Side-chain swaps in a minibinder against the small subunit of 3-isopropylmalate dehydratase

The surface that the binder covers on the small subunit of 3-isopropylmalate dehydratase is a largely hydrophobic patch, built from helices and a loop and bordered by arginines. The binder, 76 residues long, lays its second and third helices across it. Every structure and outcome described here comes from computation, with no experimental measurement behind it.

Target sequence: MIRGRAIKYPDNVDTDVIIPARYLKHGSDPEILRGHAMEDLDPLFHQKVRERRIIVAGRNFGCGSSREQAVLALKYSGIELIIAQSFARIFFRNSINLGLPVMEVPEASIIEDNEYLEADLEKGRVYLPERGIELIGTKIPEFMMSILRAGGIVPYLRGMRGCRG

Starting binder: MSDFEERFENALNEVEEAIEEHGEEEIIQKFAELLMIFLDAYLQGLDGDTYDDGEARVEKILRRIQKAMRERKAAQ

Predicted starting complex, target first:
């Protein structure tokens, strides 16, 4: 069960607004990625993420280029879950492989900005306890949950446990 | 054979080849390719029989990868 408050974003949040290409020439340095996450979309992102750990977005979250650094920028910033109406396939794959939980929820628009929520990825459920609403999302298969719990595909294959689990 | 099934079988075979002949980096790359094909069915909501069979096969190959990694570590 992942719990936290929502940071809401619109449709078509692409990887270039998640982490601008100008910051990628130095690889995947955690301080650079964390420091510039969402810079071209939300100047208040790093302030918000101190209190809110769950992104809630519309359609096509993570569209654009296939850069893994977009996932890492959000992960290093302290995001614990991304809920979206739909995801670009490559972003979804990269999120699983890098150990950042993602959940497709067709009715994610019902979730309000800064609303407290509880997400059960295995059951495919999102609960909004302040309003008594339950939303249905796509269940995460057990093998994907195993990768996420390990903190990504590399630690999973090496038999390591993730620091977030 | 459907286009999905052919792509899935080919990607599975490439993971199996990587397990037998290559190191961790290549295995992870081939698994990432297999996962992309699985996610096409999963995120697009393809019919349940095709999807459930694919899920079970991905799970099985993932366990084989873990076993291979353990055996390589034990041989060092």

At the start, binder helix 2 runs from a salt bridge between Glu24 and target Arg158 to another between Asp40 and target Arg89, with nonpolar side chains along the way. Helix 3 rests against target Phe143, Tyr156 and Leu157. Each step makes several swaps in the best design so far, called the parent, and is compared with it. All swaps are in the binder, and every residue numbered 89 or higher belongs to the target.

Step 1. E55Y with L62F is disfavored by the calculation. Binder Glu55 lies against target Pro141 and Phe143, whereas tyrosine keeps only Phe143. Leu62 fits among target Phe143, Ile147 and Tyr156, but phenylalanine leaves them for Leu157 and Met160. The binder shifts, and Glu24 loses its salt bridge to Arg158. The rings may be too bulky for helix 3 to keep its seat, though their effects cannot be separated.

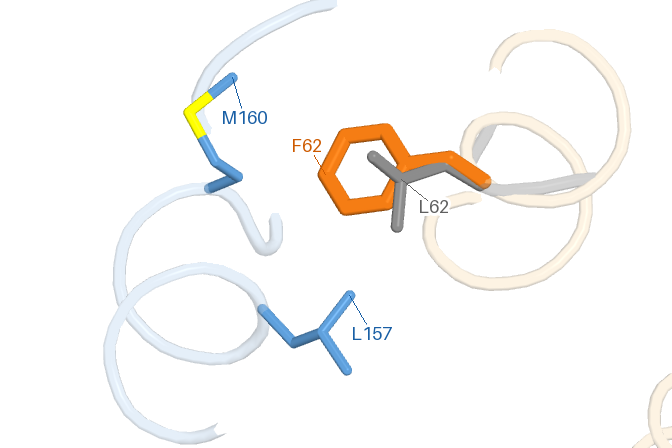
L62F near target Leu157 and Met160, with the old binder laid onto the new pose; in the close-ups the old side chain is gray, the new one orange and target residues blue. Throughout, dashed lines are the polar contacts of just the one model drawn; the text goes by what most predictions agree on, which may be fewer bonds.

Step 2. The combination of E24K, F31Y and L35F is strongly disfavored, and no reliable binding mode emerges. In the parent, Glu24 pairs with target Arg158, Phe31 contacts Ile147 and Ile153, and Leu35 contacts Arg93 and Phe143. Lysine could be repelled by the arginine, and a tyrosine hydroxyl may be costly beside the isoleucines, but no single swap can be blamed.

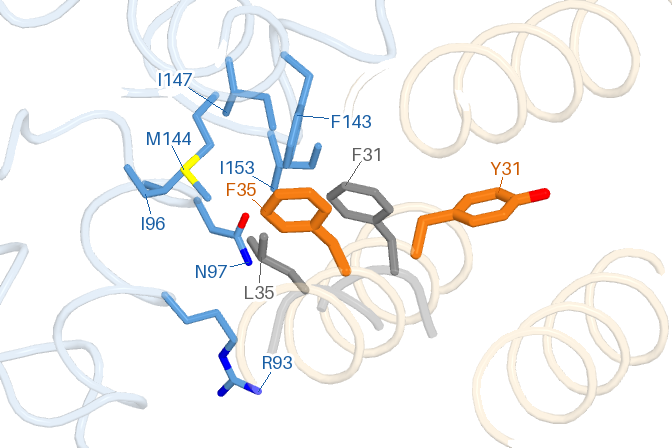
L35F and F31Y, laid onto the earlier design's pose, near target Arg93, Ile96, Phe143, Ile147 and Ile153.

Step 3. The calculation is about neutral toward A32T with Q66T, and the parent is kept. Threonine at 32 rests on target Arg93 as alanine does. The shorter threonine at 66 gives up glutamine's hydrogen bond to the Tyr156 backbone and only grazes Tyr156 and Leu157, while binder Leu43 picks up Arg89. That hydrogen bond therefore seems dispensable here, unless another change offsets its loss.

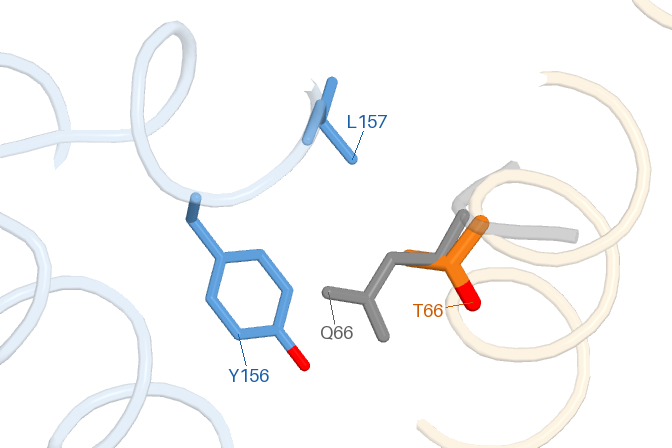
Q66T beside target Tyr156 and Leu157.

Step 4. L35F with K73R is favored by the calculation, and the pair is carried forward. Phenylalanine keeps leucine's contacts with target Arg93 and Phe143 and extends to Ile96, Asn97 and Met144, apparently filling room that leucine leaves empty. Lys73 has no stable partner, whereas arginine lies against target Arg158 and donates hydrogen bonds to the backbone of Leu157 and Arg158. Either swap may contribute. The result also suggests that the trouble in step 2 lies with the swaps accompanying L35F.

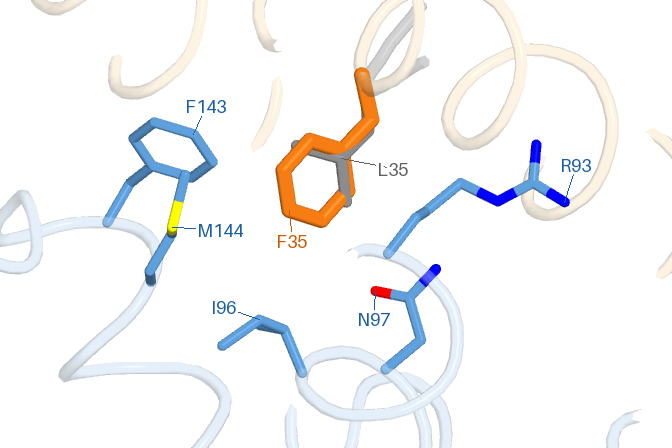
L35F among target Arg93, Ile96, Asn97, Phe143 and Met144.

Step 5. Y42L together with Q66R is heavily disfavored. Binder Tyr42 spans target Phe92, Thr138, Pro141 and Met144 and forms a hydrogen bond to the backbone of Lys139. Leucine, shorter and without a hydroxyl, retains only Pro141 and Met144. Arginine at 66 preserves glutamine's contacts with Tyr156 and Leu157, hydrogen bond included, so the missing tyrosine is the likelier cause.

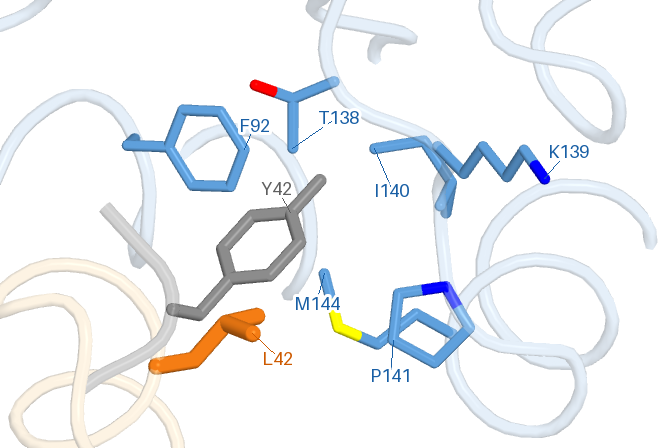
Y42L near target Phe92, Met144 and the loop from Thr138 to Pro141.

Step 6. The calculation disfavors F38I with V58K by a wide margin. Phe38 covers target Pro141, Phe143 and Met144, but isoleucine reaches only Phe143. Lysine at 58 still touches Phe143, as valine does, while bringing a charge to a nonpolar spot. The binder moves, with Ala32 and Phe35 leaving target Arg93. Reduced coverage and the added charge are both plausible costs.

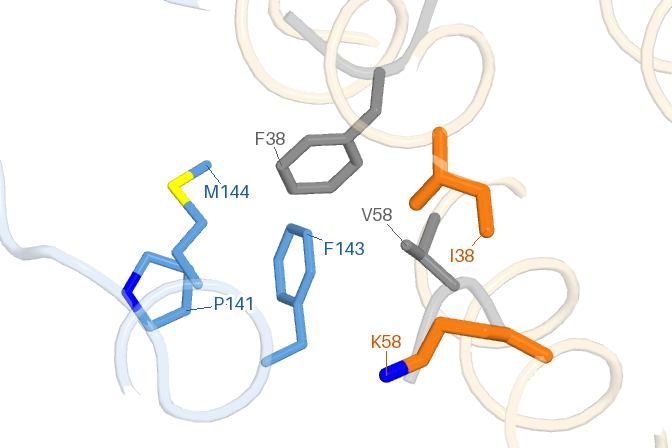
F38I and V58K beside target Pro141, Phe143 and Met144.

Step 7. I28F and E55Q together are strongly disfavored, leaving no dependable model of the complex. In the parent, Ile28 sits on target Leu157 and Glu55 on Pro141. A ring at 28 might crowd that end of the patch, and glutamine removes a negative charge, but these modest contacts do not explain so large an effect.

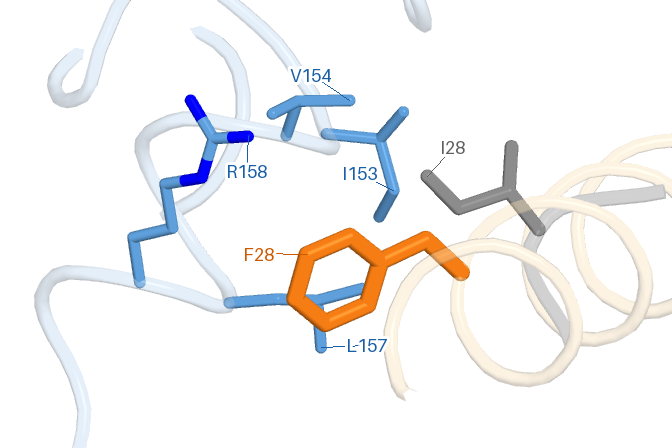
I28F near target Ile153, Val154, Leu157 and Arg158.

Step 8. Pairing E24A with L43I is sharply disfavored by the calculation, which cannot place the binder with confidence. Alanine cannot make the salt bridge from Glu24 to target Arg158. Leu43 lies against target Arg89 and Phe92, and isoleucine, which branches closer to the backbone, may fit there less well. Both ends of the helix 2 contact face change at once, so the cause is ambiguous.

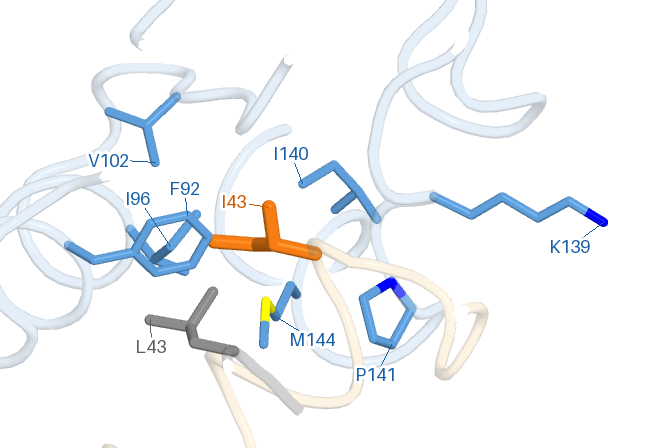
L43I, laid onto the earlier design's pose, with target Phe92, Ile96, Val102, Met144 and Lys139 to Pro141.

Step 9. L43I with E55F is also strongly disfavored, again with no trustworthy placement. The swaps affect the contacts of Leu43 with target Arg89 and Phe92 and of Glu55 with Pro141. L43I is common to this step and the previous one, which casts suspicion on it. However, the other replacements of Glu55 also belong to disfavored designs.

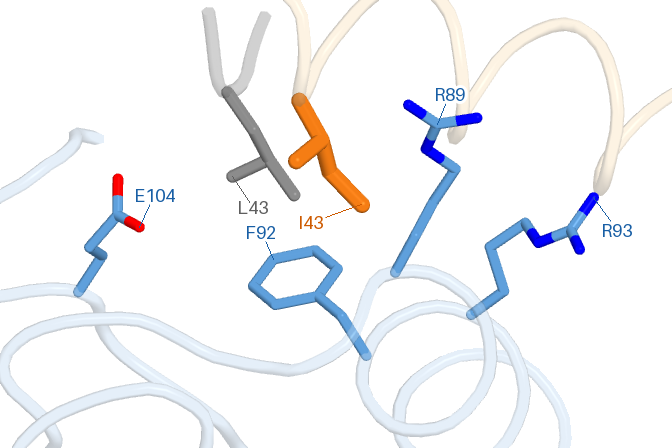
L43I near target Arg89, Phe92, Arg93 and Glu104.

Step 10. For E24D with L62Y, the calculation returns a strongly disfavored result. The shorter aspartate makes no lasting contact, and binder Glu25 takes over the salt bridge to target Arg158 as the binder shifts. Tyrosine at 62 keeps Tyr156 and adds Leu157 but loses Phe143 and Ile147. This echoes step 1 and suggests that a ring at 62 displaces helix 3, although the change at 24 may also matter.

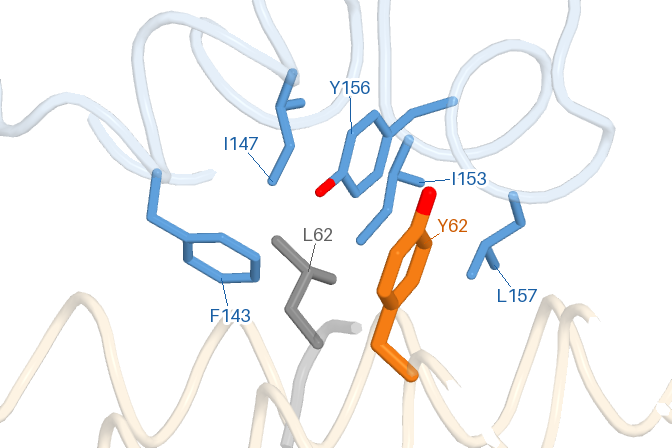
L62Y with target Phe143, Ile147, Ile153, Tyr156 and Leu157.

Step 11. A32E with F35Y is disfavored. Glutamate at 32 replaces alanine's packing and backbone hydrogen bond to target Arg93 with a salt bridge, and adds a hydrogen bond to Asn97. Tyrosine at 35, however, loses Ile96 and Met144. Binder Tyr42 also loses Met144, and Arg73 its bond to the Leu157 backbone. The new polar contacts seem not to repay the lost packing, perhaps because a hydroxyl suits this nonpolar hollow poorly.

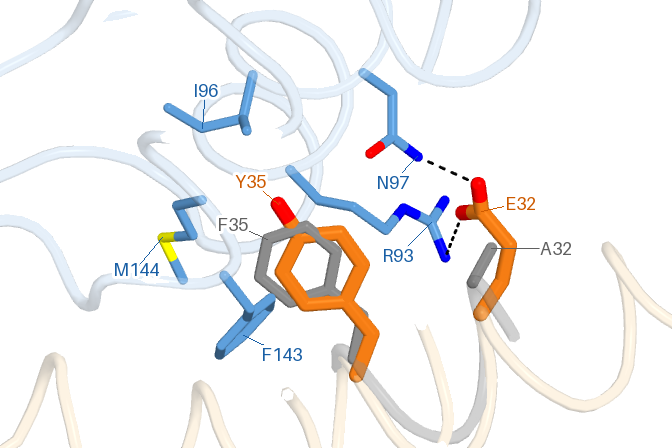
F35Y and A32E among target Arg93, Ile96, Asn97, Phe143 and Met144.

Step 12. The set Y42F, V58I and Q66I is heavily disfavored, and its position on the target is uncertain. Phenylalanine lacks the hydroxyl available to Tyr42 for bonding to the target Lys139 backbone. Isoleucine at 66 cannot bond to Tyr156 as glutamine does, and the swap at 58 adds a carbon next to Phe143. Because step 3 tolerates the loss of the Tyr156 bond, position 42 is the more likely source, though this is not isolated.

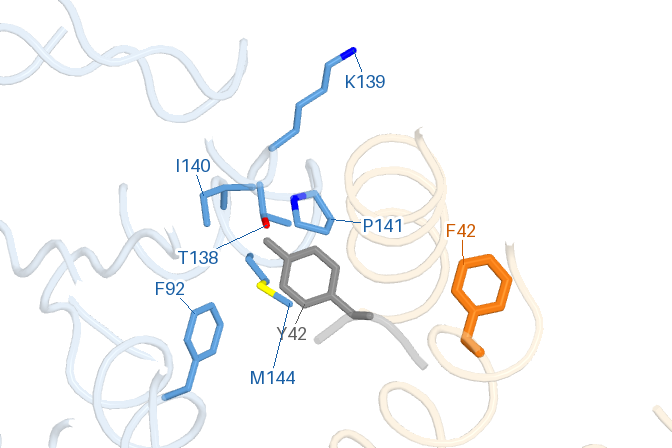
Y42F, laid onto the earlier design's pose, beside target Phe92, Met144 and Thr138 to Pro141.

Step 13. E59M combined with Q66V is strongly disfavored by the calculation and yields no credible complex. In the parent, Glu59 rests on target Phe143, and Gln66 contacts Tyr156 and Leu157. Both swaps replace polar side chains with nonpolar ones. Since threonine, close to valine in shape, is tolerated at 66, the lost hydrogen bond alone is a poor explanation, and the cause remains open.

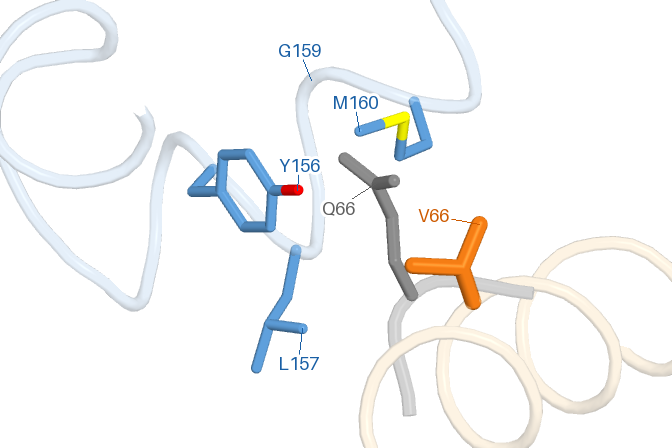
Q66V near target Tyr156, Leu157, Gly159 and Met160.

Step 14. The calculation favors Q44D, V58I and L62S, which together form the new parent. Gln44 only brushes target Arg89, whereas aspartate makes a salt bridge with it. Isoleucine at 58 stays on Phe143. Serine at 62 gives up Ile147 but keeps Phe143 and Tyr156, and gains a hydrogen bond to the latter. Its small size may let the helices settle differently: binder Ile28, Phe31 and Phe35 gain target Val154, Leu157 and Ile153, respectively. Ala32 and Phe35 leave Arg93, as they do in steps 6 and 10, so that loss need not be harmful. The swaps share the credit.

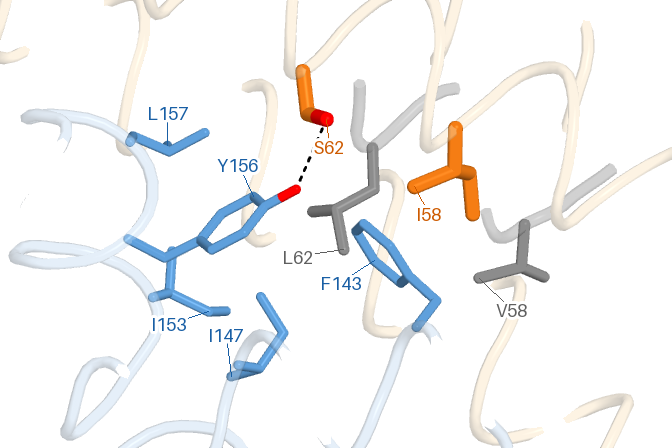
L62S and V58I with target Phe143, Ile147, Ile153, Tyr156 and Leu157.

Step 15. L39P with Y42H is disfavored by a large margin, with no well-defined binding mode. In this parent, Leu39 contacts target Arg93, Ile96 and Met144, and Tyr42 contacts Pro141 and Met144. Proline lacks a backbone NH and probably distorts helix 2 in the middle of the interface. Histidine is shorter and more polar than tyrosine and could add to the damage.

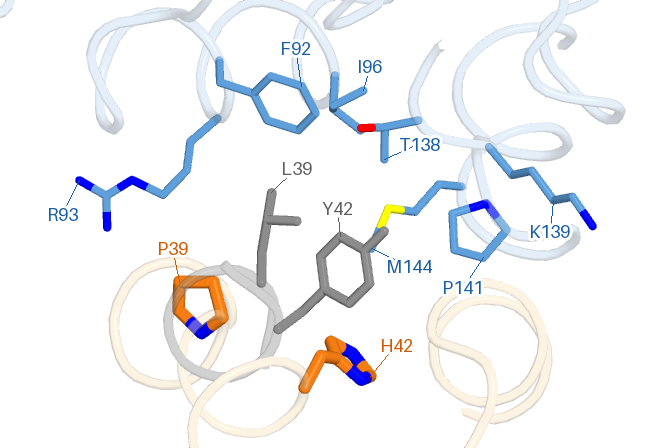
Y42H and L39P, laid onto the earlier design's pose, near target Phe92, Arg93, Ile96, Lys139, Pro141 and Met144.

Step 16. L39I with E59S is favored by the calculation, and both swaps are retained. Isoleucine keeps target Arg93, Ile96 and Met144 and adds Phe92, while the smaller serine at 59 remains against Phe143. Nearby, binder Phe35 gains Ile147, Phe38 gains Met144, and Asp40 forms a backbone hydrogen bond with Arg89 while losing its packing against Arg93. A closer fit of helix 2 is a reasonable inference, but it cannot be assigned to either swap alone.

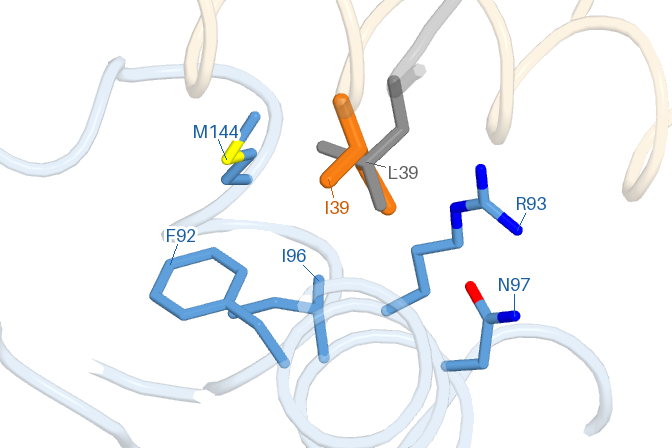
L39I among target Phe92, Arg93, Ile96, Asn97 and Met144.

Step 17. Y42L, D44E and Q66E together are strongly disfavored, and no convincing complex is obtained. Tyr42 in this parent contacts target Phe92, Thr138, Lys139, Pro141 and Met144 and bonds to the Lys139 backbone, a role leucine does not fill in step 5. Glutamate at 44 lengthens the partner of Arg89, and glutamate at 66 lacks the amide that can donate to the Tyr156 backbone. Any of these may contribute, but every design lacking Tyr42 is strongly disfavored.

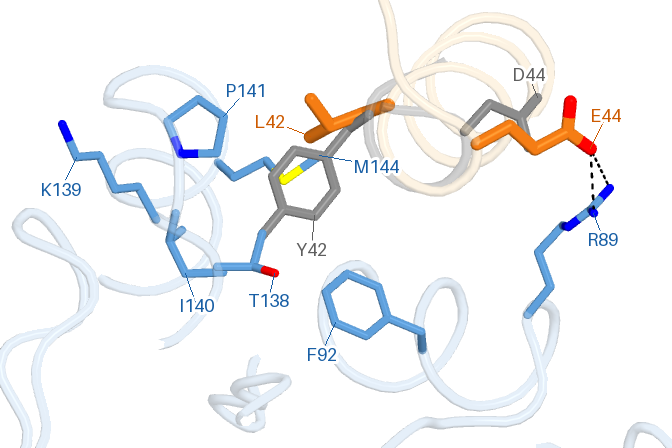
Y42L and D44E near target Arg89, Phe92, Met144 and Thr138 to Pro141.

The best design overall is the product of step 16, carrying L35F, L39I, Q44D, V58I, E59S, L62S and K73R. The calculation strongly favors it over the starting binder and models its interface with confidence.

Final binder: MSDFEERFENALNEVEEAIEEHGEEEIIQKFAELFMIFIDAYLDGLDGDTYDDGEARISKISRRIQKAMRERRAAQ

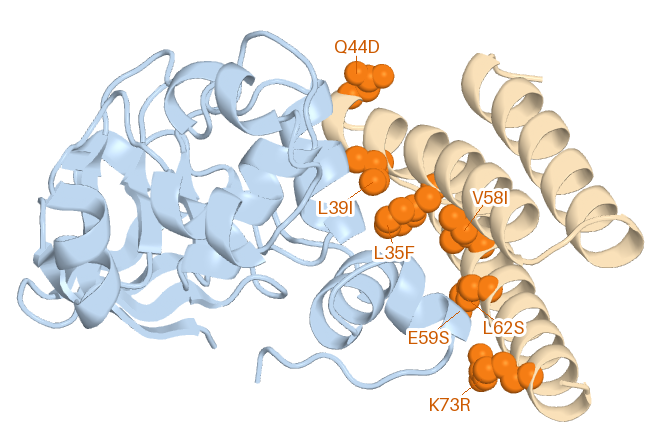
The final complex, with the target pale blue, the binder pale orange and the side chains that differ from the start as orange spheres.

On this target, the predictions favor a nonpolar center on binder helix 2: Phe31, Phe35, Phe38 and Ile39 cover the floor formed by target Phe92, Ile96, Phe143, Met144, Ile147 and Ile153. They favor tyrosine at 42, whose ring and hydroxyl suit the loop around Lys139, with leucine beside it at 43. At the borders they favor acids facing arginines, with Glu24 at target Arg158 and Asp40 and Asp44 at Arg89. On helix 3, the preferred design has isoleucine at 58 and small serines at 59 and 62 against target Phe143. Glu55, Gln66 and Arg73 bond to the target backbone, although threonine is tolerated at 66.

The predictions argue against replacing Tyr42, Glu24 or Glu55, and against rings at 62, tyrosine at 31 or 35, isoleucine at 38 or 43, lysine at 58 and proline within helix 2. Because every swap is made in combination, the patterns that recur across steps carry the most weight.